# Designing a minibinder for a putative pterin-4-alpha-carbinolamine dehydratase

The target is a putative bacterial pterin-4-alpha-carbinolamine dehydratase.

Target sequence: MANKLSNDEIQAGLRALPGWSLVEGRIEKVFSFGTYADGVAFAVKVAMAAEKADHHPDSLEILWGKVKVAYVTHSAGGVTKLDLEQAAKVDTLA

Starting binder sequence: SSVEVTRRELENGYEMELYDKEDDDSMKVVVEPDPDGDPSPEMRELMMLVLELIMLLFLRRRRRR

Backbone model:
Amino acid sequence: MANKLSNDEIQAGLRALPGWSLVEGRIEKVFSFGTYADGVAFAVKVAMAAEKADHHPDSLEILWGKVKVAYVTHSAGGVTKLDLEQAAKVDTLA
Amino acid sequence: SSVEVTRRELENGYEMELYDKEDDDSMKVVVEPDPDGDPSPEMRELMMLVLELIMLLFLRRRRRR
């Protein structure tokens, strides 16, 4: 389906995604919130967007005042355009 | 069903892994509210409800074919 991107292609995509970075083979970002409840609400929005897109995060960590979201496409063996597209979508939910 | 759900209690929260055997795909969810305190019974209930909601969304995604 989606093809694994080269490191250069990932970095080019990340230039349009402030706060997202490539870490240990995944793209990830930490979102900060003034209350724990706001972080929970954001995480639920991310899960709903993932269900709609049929492409979920690799991990979703709901921490104290922070939510960490990570994407990779396991079937492709790396980060794909779908991961970059979902990262952009997730930014709109914050 | 082809989805395995694993839950683990953390020091101050919970972790859930959703593993789809058919697709060989997984998602990990962590809920850790207060790093310095024991969660109240109400907070523990909230954390479990959040995990269940995310699990149900994951399962419904698979059913949409």

All structures, and all verdicts on whether binding rises, falls or holds, are computed rather than measured.

## Design 1

Q: What do V30N and E32Y do in the binder's third strand?

A: The modelled interaction is essentially unchanged. N30 keeps valine's backbone hydrogen bonds to target L60 and I62. Y32 still pairs with target I62, trades a backbone bond to W64 for one to Y36, and meets L63. The starting binder remains the parent sequence, the best so far, on which substitutions are made.

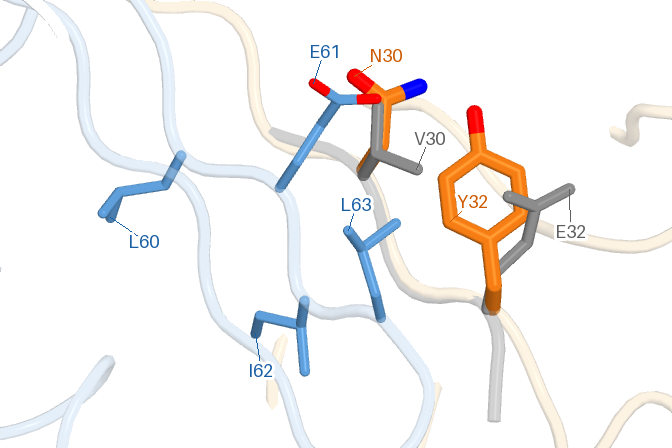
V30N and E32Y beside target L60, E61, I62 and L63, with old side chains gray, new ones orange and target residues blue. Here and below, any dashes link polar atoms that lie close in one sampled model; the discussion ignores those that don't recur across predictions.

## Design 2

Q: What if D25E lengthens an acidic side chain on that strand?

A: Predicted strength stays about level. D25 rests against target H56 and hydrogen-bonds to it, whereas the longer glutamate bonds to target S75. The trade appears even, and the parent sequence stands.

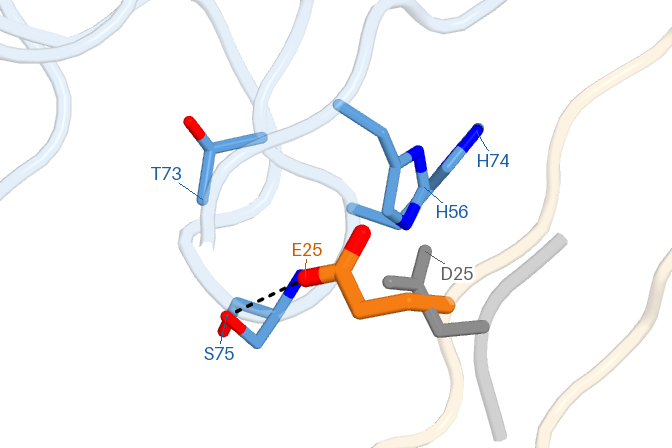
D25E near target H56, H74 and S75.

## Design 3

Q: How does the neutral amide of D25N fare?

A: It weakens the modelled interaction. N25 loses the hydrogen bond to target H56 and only grazes H56 and H74. A carboxylate may be the better partner for this polar patch.

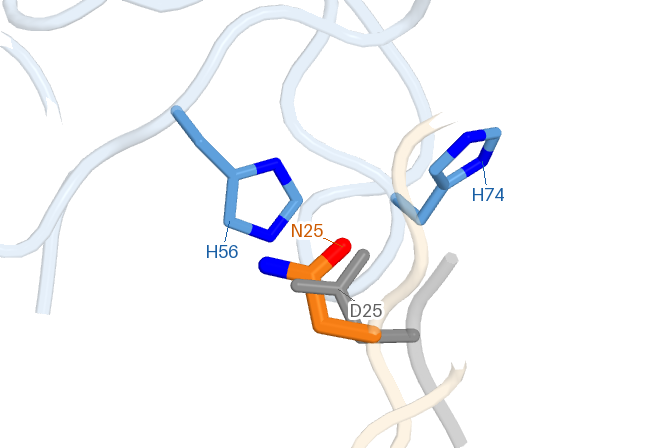
D25N with target H56 and H74.

## Design 4

Q: What follows from V30T in the binder's third strand?

A: The modelled interaction gets weaker. Threonine preserves the backbone pairing and the contact with target E61, and binder R60 even gains a salt bridge to target E51. These contacts do not explain the loss.

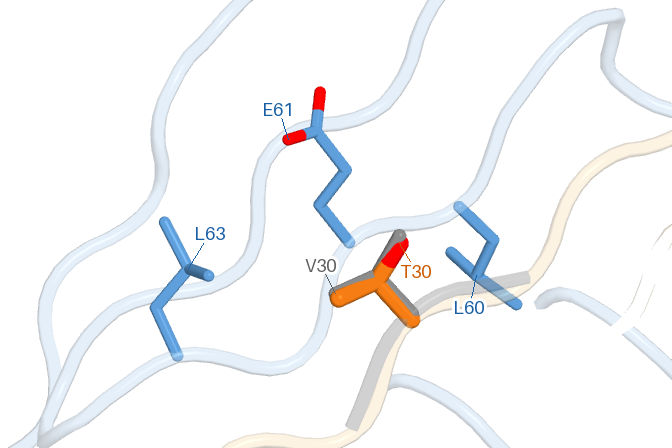
V30T beside target L60, E61 and L63.

## Design 5

Q: What does E32P do at that strand's end?

A: The modelled interaction becomes far weaker, and the binder cannot be placed reliably. E32 pairs its backbone with target I62 and W64. Proline lacks an amide hydrogen and restricts backbone shape, so it probably disrupts this pairing.

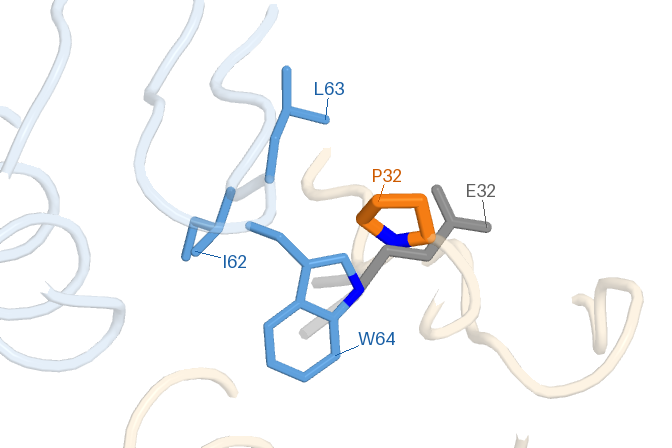
E32P with target I62, L63 and W64.

## Design 6

Q: What about R64H, near the end of the binder's helix?

A: Little changes in predicted strength. R64 forms a salt bridge with target E51, while histidine finds no lasting partner, so that bridge seems dispensable here. The substitution is not kept.

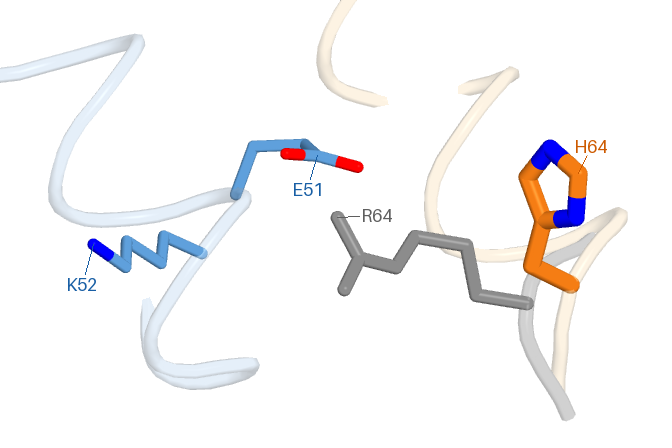
R64H near target E51 and K52.

## Design 7

Q: D34K reverses a charge in the binder loop after the third strand. What results?

A: The modelled interaction gets stronger, and D34K enters the parent sequence. Both residues lie against target W64. Lysine's longer chain may suit the aromatic ring, though the contacts reveal no clear cause.

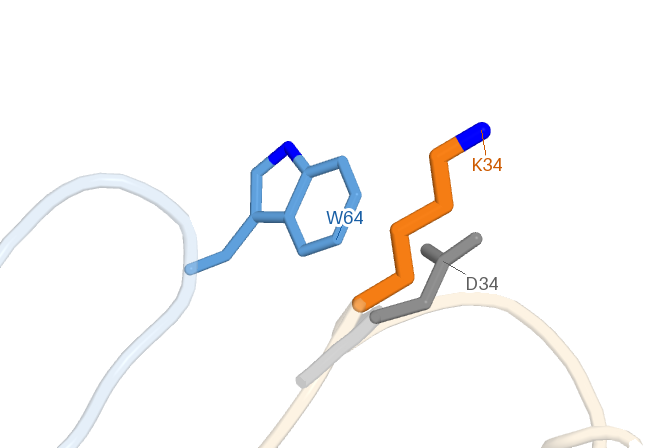
D34K beside target W64.

## Design 8

Q: How do the strand substitutions K28A and V31Y fare together?

A: They leave the modelled interaction much weaker. A28 retains the backbone bonds to target D58 and L60, while position 31 switches from target I62 to Y36. Tyrosine may be too bulky for valine's place, but losing the lysine could also matter.

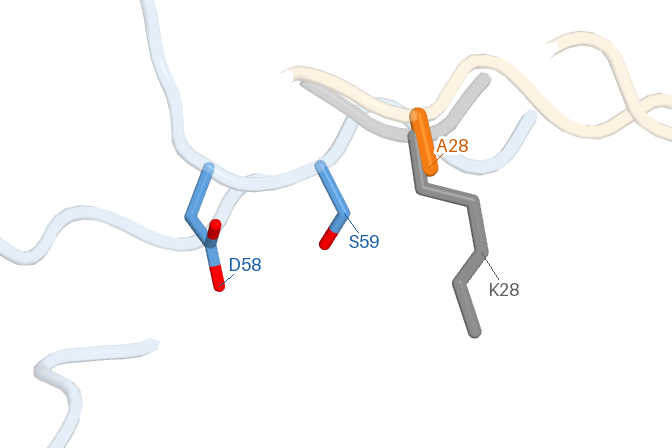
K28A beside target D58 and S59.

## Design 9

Q: What is the effect of P33L in the binder's loop?

A: A weaker interaction is predicted. Proline sits against target Y36, whereas leucine only brushes target W64. Binder E32 exchanges its backbone pairing with W64 for another hydrogen bond to it, and binder M47 reaches Y36, apparently without making up the difference.

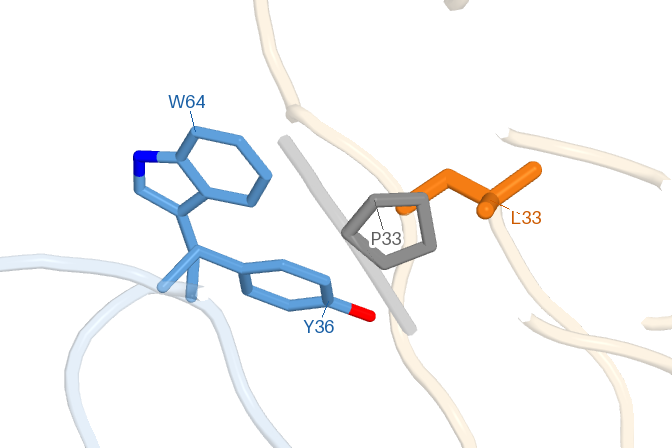
P33L with target Y36 and W64.

## Design 10

Q: What happens when D25R and K28E reverse two strand charges?

A: The modelled interaction weakens sharply. R25 still touches target H56 but hydrogen-bonds to the backbone of target D54 instead. E28 keeps its pairing and meets target S59, while binder E32 loses its bond to target W64. Repulsion between E28 and target D58 is plausible, although neither substitution is tested alone.

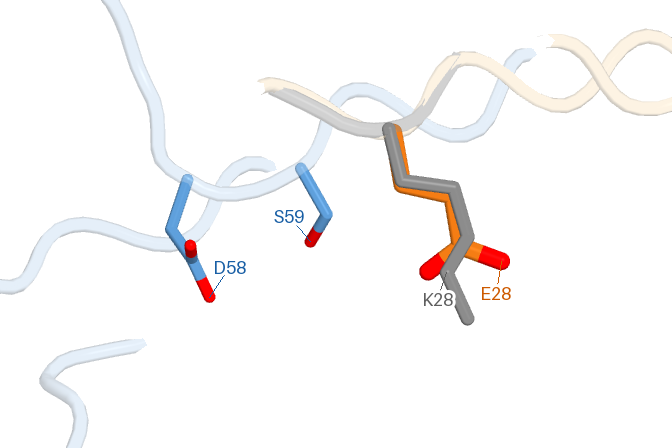
K28E next to target D58 and S59.

## Design 11

Q: What comes of K28L and V30L in the strand, K34Y in the loop and M43L in the helix?

A: Together they weaken the modelled interaction. The strand pairing survives, L28 adds contact with target S59, and Y34 stays against target W64. L43 loses methionine's contact with target Y36, one possible cause among these simultaneous changes.

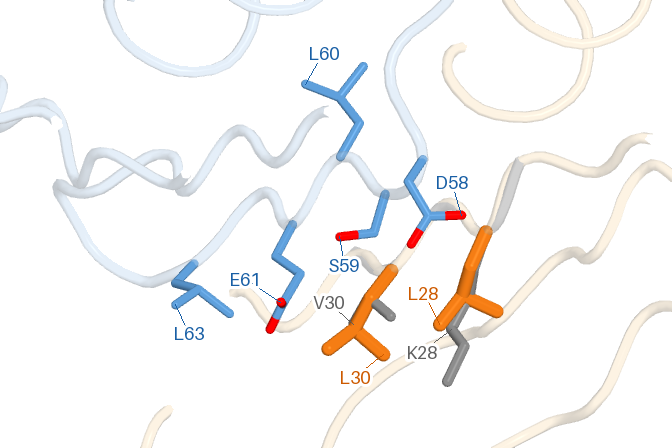
V30L and K28L along target D58, S59, L60 and E61.

## Design 12

Q: How does the binder respond to M47Y and I54M in its helix?

A: Its modelled interaction is weaker. Position 47 still only skims target Y36. M54 keeps isoleucine's contact with target A47 and adds L60, and other helix residues gain nonpolar contacts too. The added contacts leave the decline unexplained.

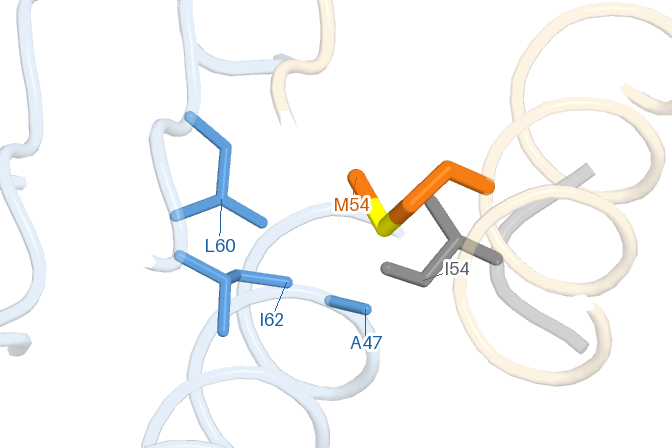
I54M among target A47, L60 and I62.

## Design 13

Q: What if strand substitution M27Y and loop substitution K34W join F58L and R60K in the helix?

A: Predicted strength drops steeply, and no dependable binding arrangement emerges. In the parent sequence, M27 and F58 both lean on target H56. Changing both may undo that fit, but the blame cannot be assigned.

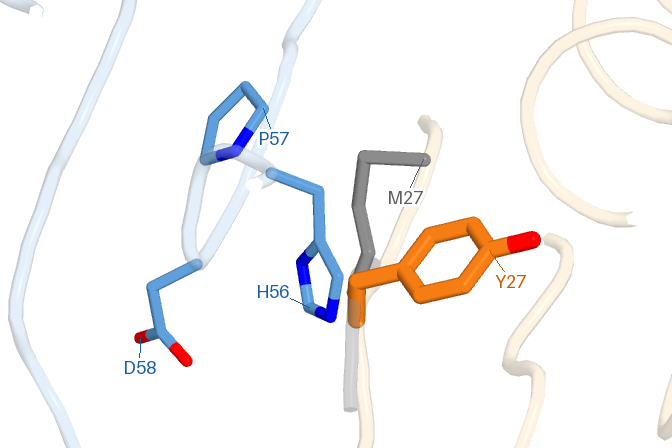
M27Y with target H56, P57 and D58.

## Design 14

Q: Where do V31F in the strand and R61H in the helix lead?

A: To a weaker modelled interaction. F31 still meets target I62, but H61 replaces arginine's salt bridge to target D54 with a hydrogen bond and leaves target H56. Binder E32 also loses its pairing with target W64. Either substitution could be responsible.

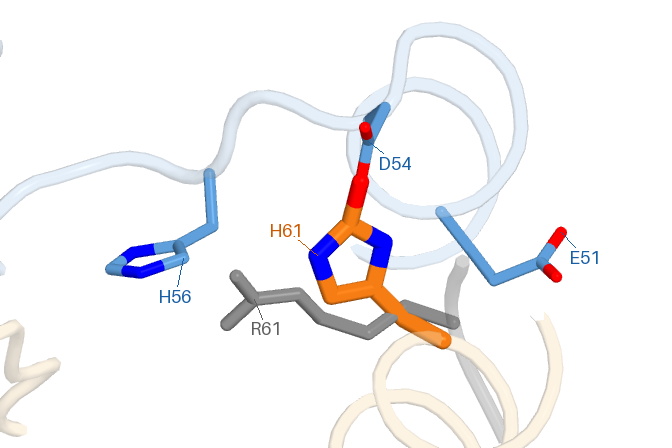
R61H near target E51, D54 and H56.

## Design 15

Q: What does moving a side-chain branch with I54L do in the helix?

A: The modelled interaction loses strength. Isoleucine rests on A47 in the target's helix, while leucine contacts L60 in its strand. The two side chains are similarly hydrophobic, so shape probably matters here.

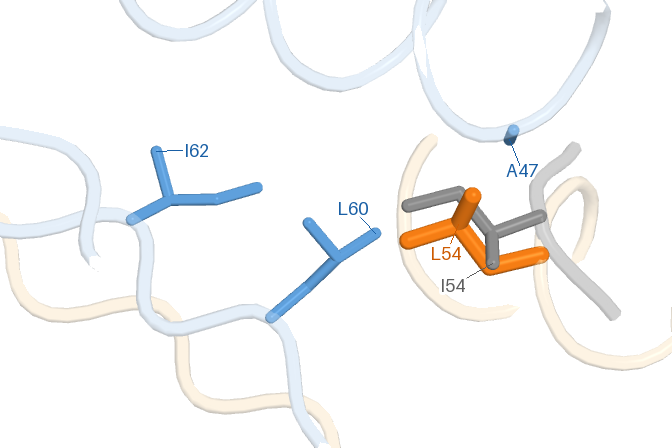
I54L among target A47, L60 and I62.

## Design 16

Q: How do P33M in the loop and L57W in the helix compare with the parent sequence?

A: The modelled interaction comes out weaker. M33 gives up proline's contact with target Y36. W57 keeps target E51 but leaves A47 and M48 for H56, and binder I54 loses A47 too. The large ring may unsettle the fit between the helices, though the loop change could contribute.

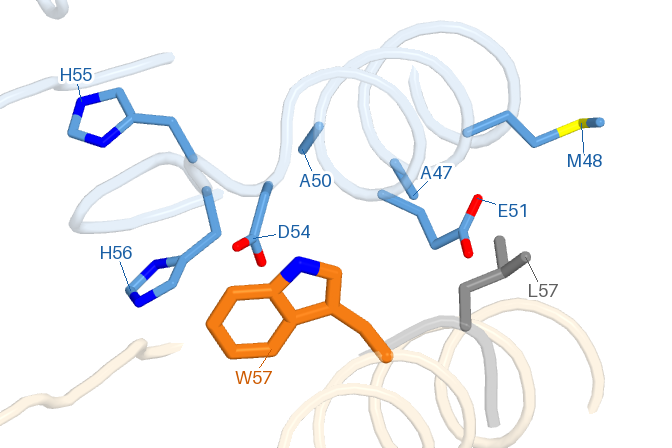
L57W with target A47, M48, E51 and H56.

## Design 17

Q: What happens when D25E returns alongside V31I in the strand?

A: The modelled interaction grows far stronger, and both substitutions join the parent sequence. E25 again trades target H56 for S75, I31 stays against target I62, and binder E32 shifts a backbone bond from target W64 to Y36. D25E alone changes little in the starting binder, so isoleucine's extra carbon may improve the fit, by itself or in concert with E25.

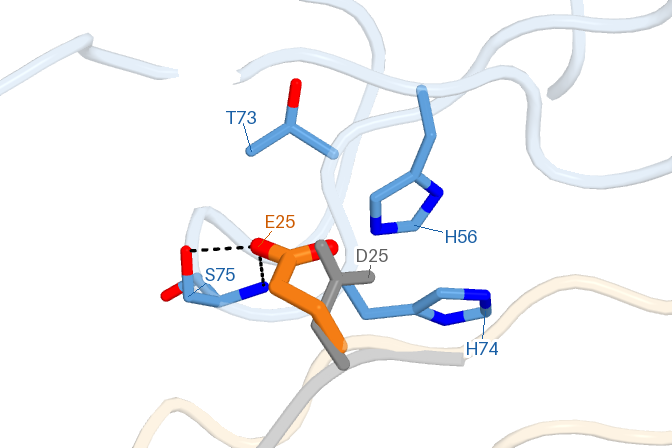
D25E beside target H56, T73, H74 and S75.

## Design 18

Q: What do P33G and K34E in the loop do with R61A and R62K in the helix?

A: They strengthen the modelled interaction, and all are carried forward. A61 lies against target E51 and D54, while K62, at a previously unengaged position, takes over the salt bridge to D54. G33 remains peripheral, and E34 stays on target W64.

Binder E25 moves from target S75 to hydrogen-bond with H56. The gain comes even though binder M43 leaves target Y36 and binder D23 and E25 approach the like-charged D54. No single substitution can be credited.

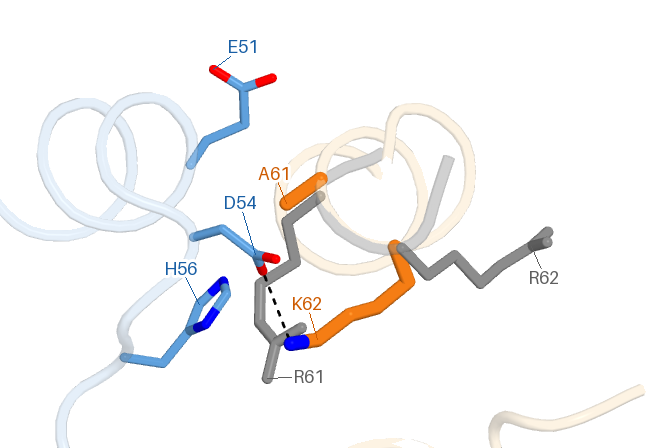
R61A and R62K near target E51, D54 and H56.

## Design 19

Q: What results from E25P, M27F and V29A in the strand, plus M47I in the helix?

A: A far weaker interaction is predicted, and the binder shifts position. P25 leaves target H56 to bond with S59, and F27 moves from target H56 and P57 to L60 and I62. A29 makes only glancing contact, while I47 meets target Y36 and A37. Backbone bonds to target D58 and L60 disappear, suggesting disrupted strand pairing, perhaps partly from the proline.

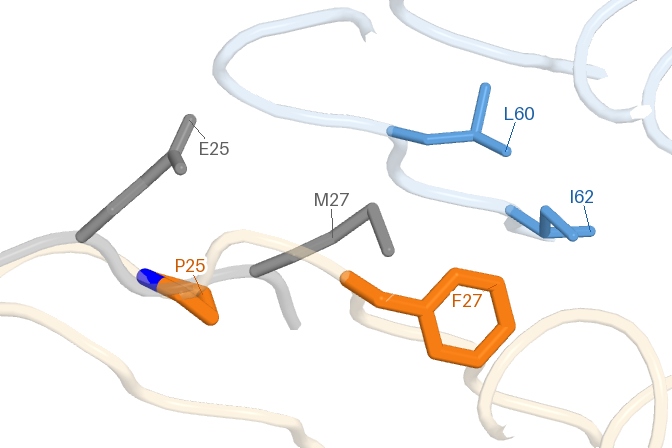
E25P and M27F near target L60 and I62, with the old binder laid onto the new pose.

## What this target wants

Design 18 is the best overall, with a modelled interaction far stronger than the starting binder's. Its net substitutions are D25E, V31I, P33G, D34E, R61A and R62K.

Final sequence: SSVEVTRRELENGYEMELYDKEDDESMKVVIEGEPDGDPSPEMRELMMLVLELIMLLFLRAKRRR

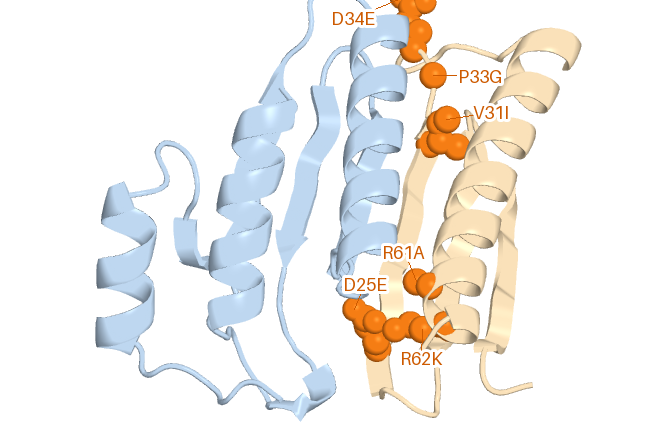
The final complex, with the target pale blue, the binder pale orange and side chains that differ from the start as orange spheres.

The predictions favor a binder strand whose positions 28, 30 and 32 pair through the backbone with target D58, L60 and I62. They prefer isoleucine at 31 against target I62, together with glutamate at 25 near target H56, which binder M27 and F58 also contact. In the loop, lysine or glutamate at 34 can lie on target W64, so positive charge there appears unnecessary.

Along the binder helix, the favored design sets aliphatic V50, L53, I54 and L57 against target V40, V44, A47 and M48. Basic residues at binder positions 60, 62 and 64 meet target E51 and D54, although the bridge from 64 appears optional.

The predictions disfavor proline in the pairing strand, asparagine at 25, threonine at 30 and leucine at 33 or 54. Aromatic residues at 27, 31 and 57 also look unfavorable, though that evidence comes only from combined substitutions.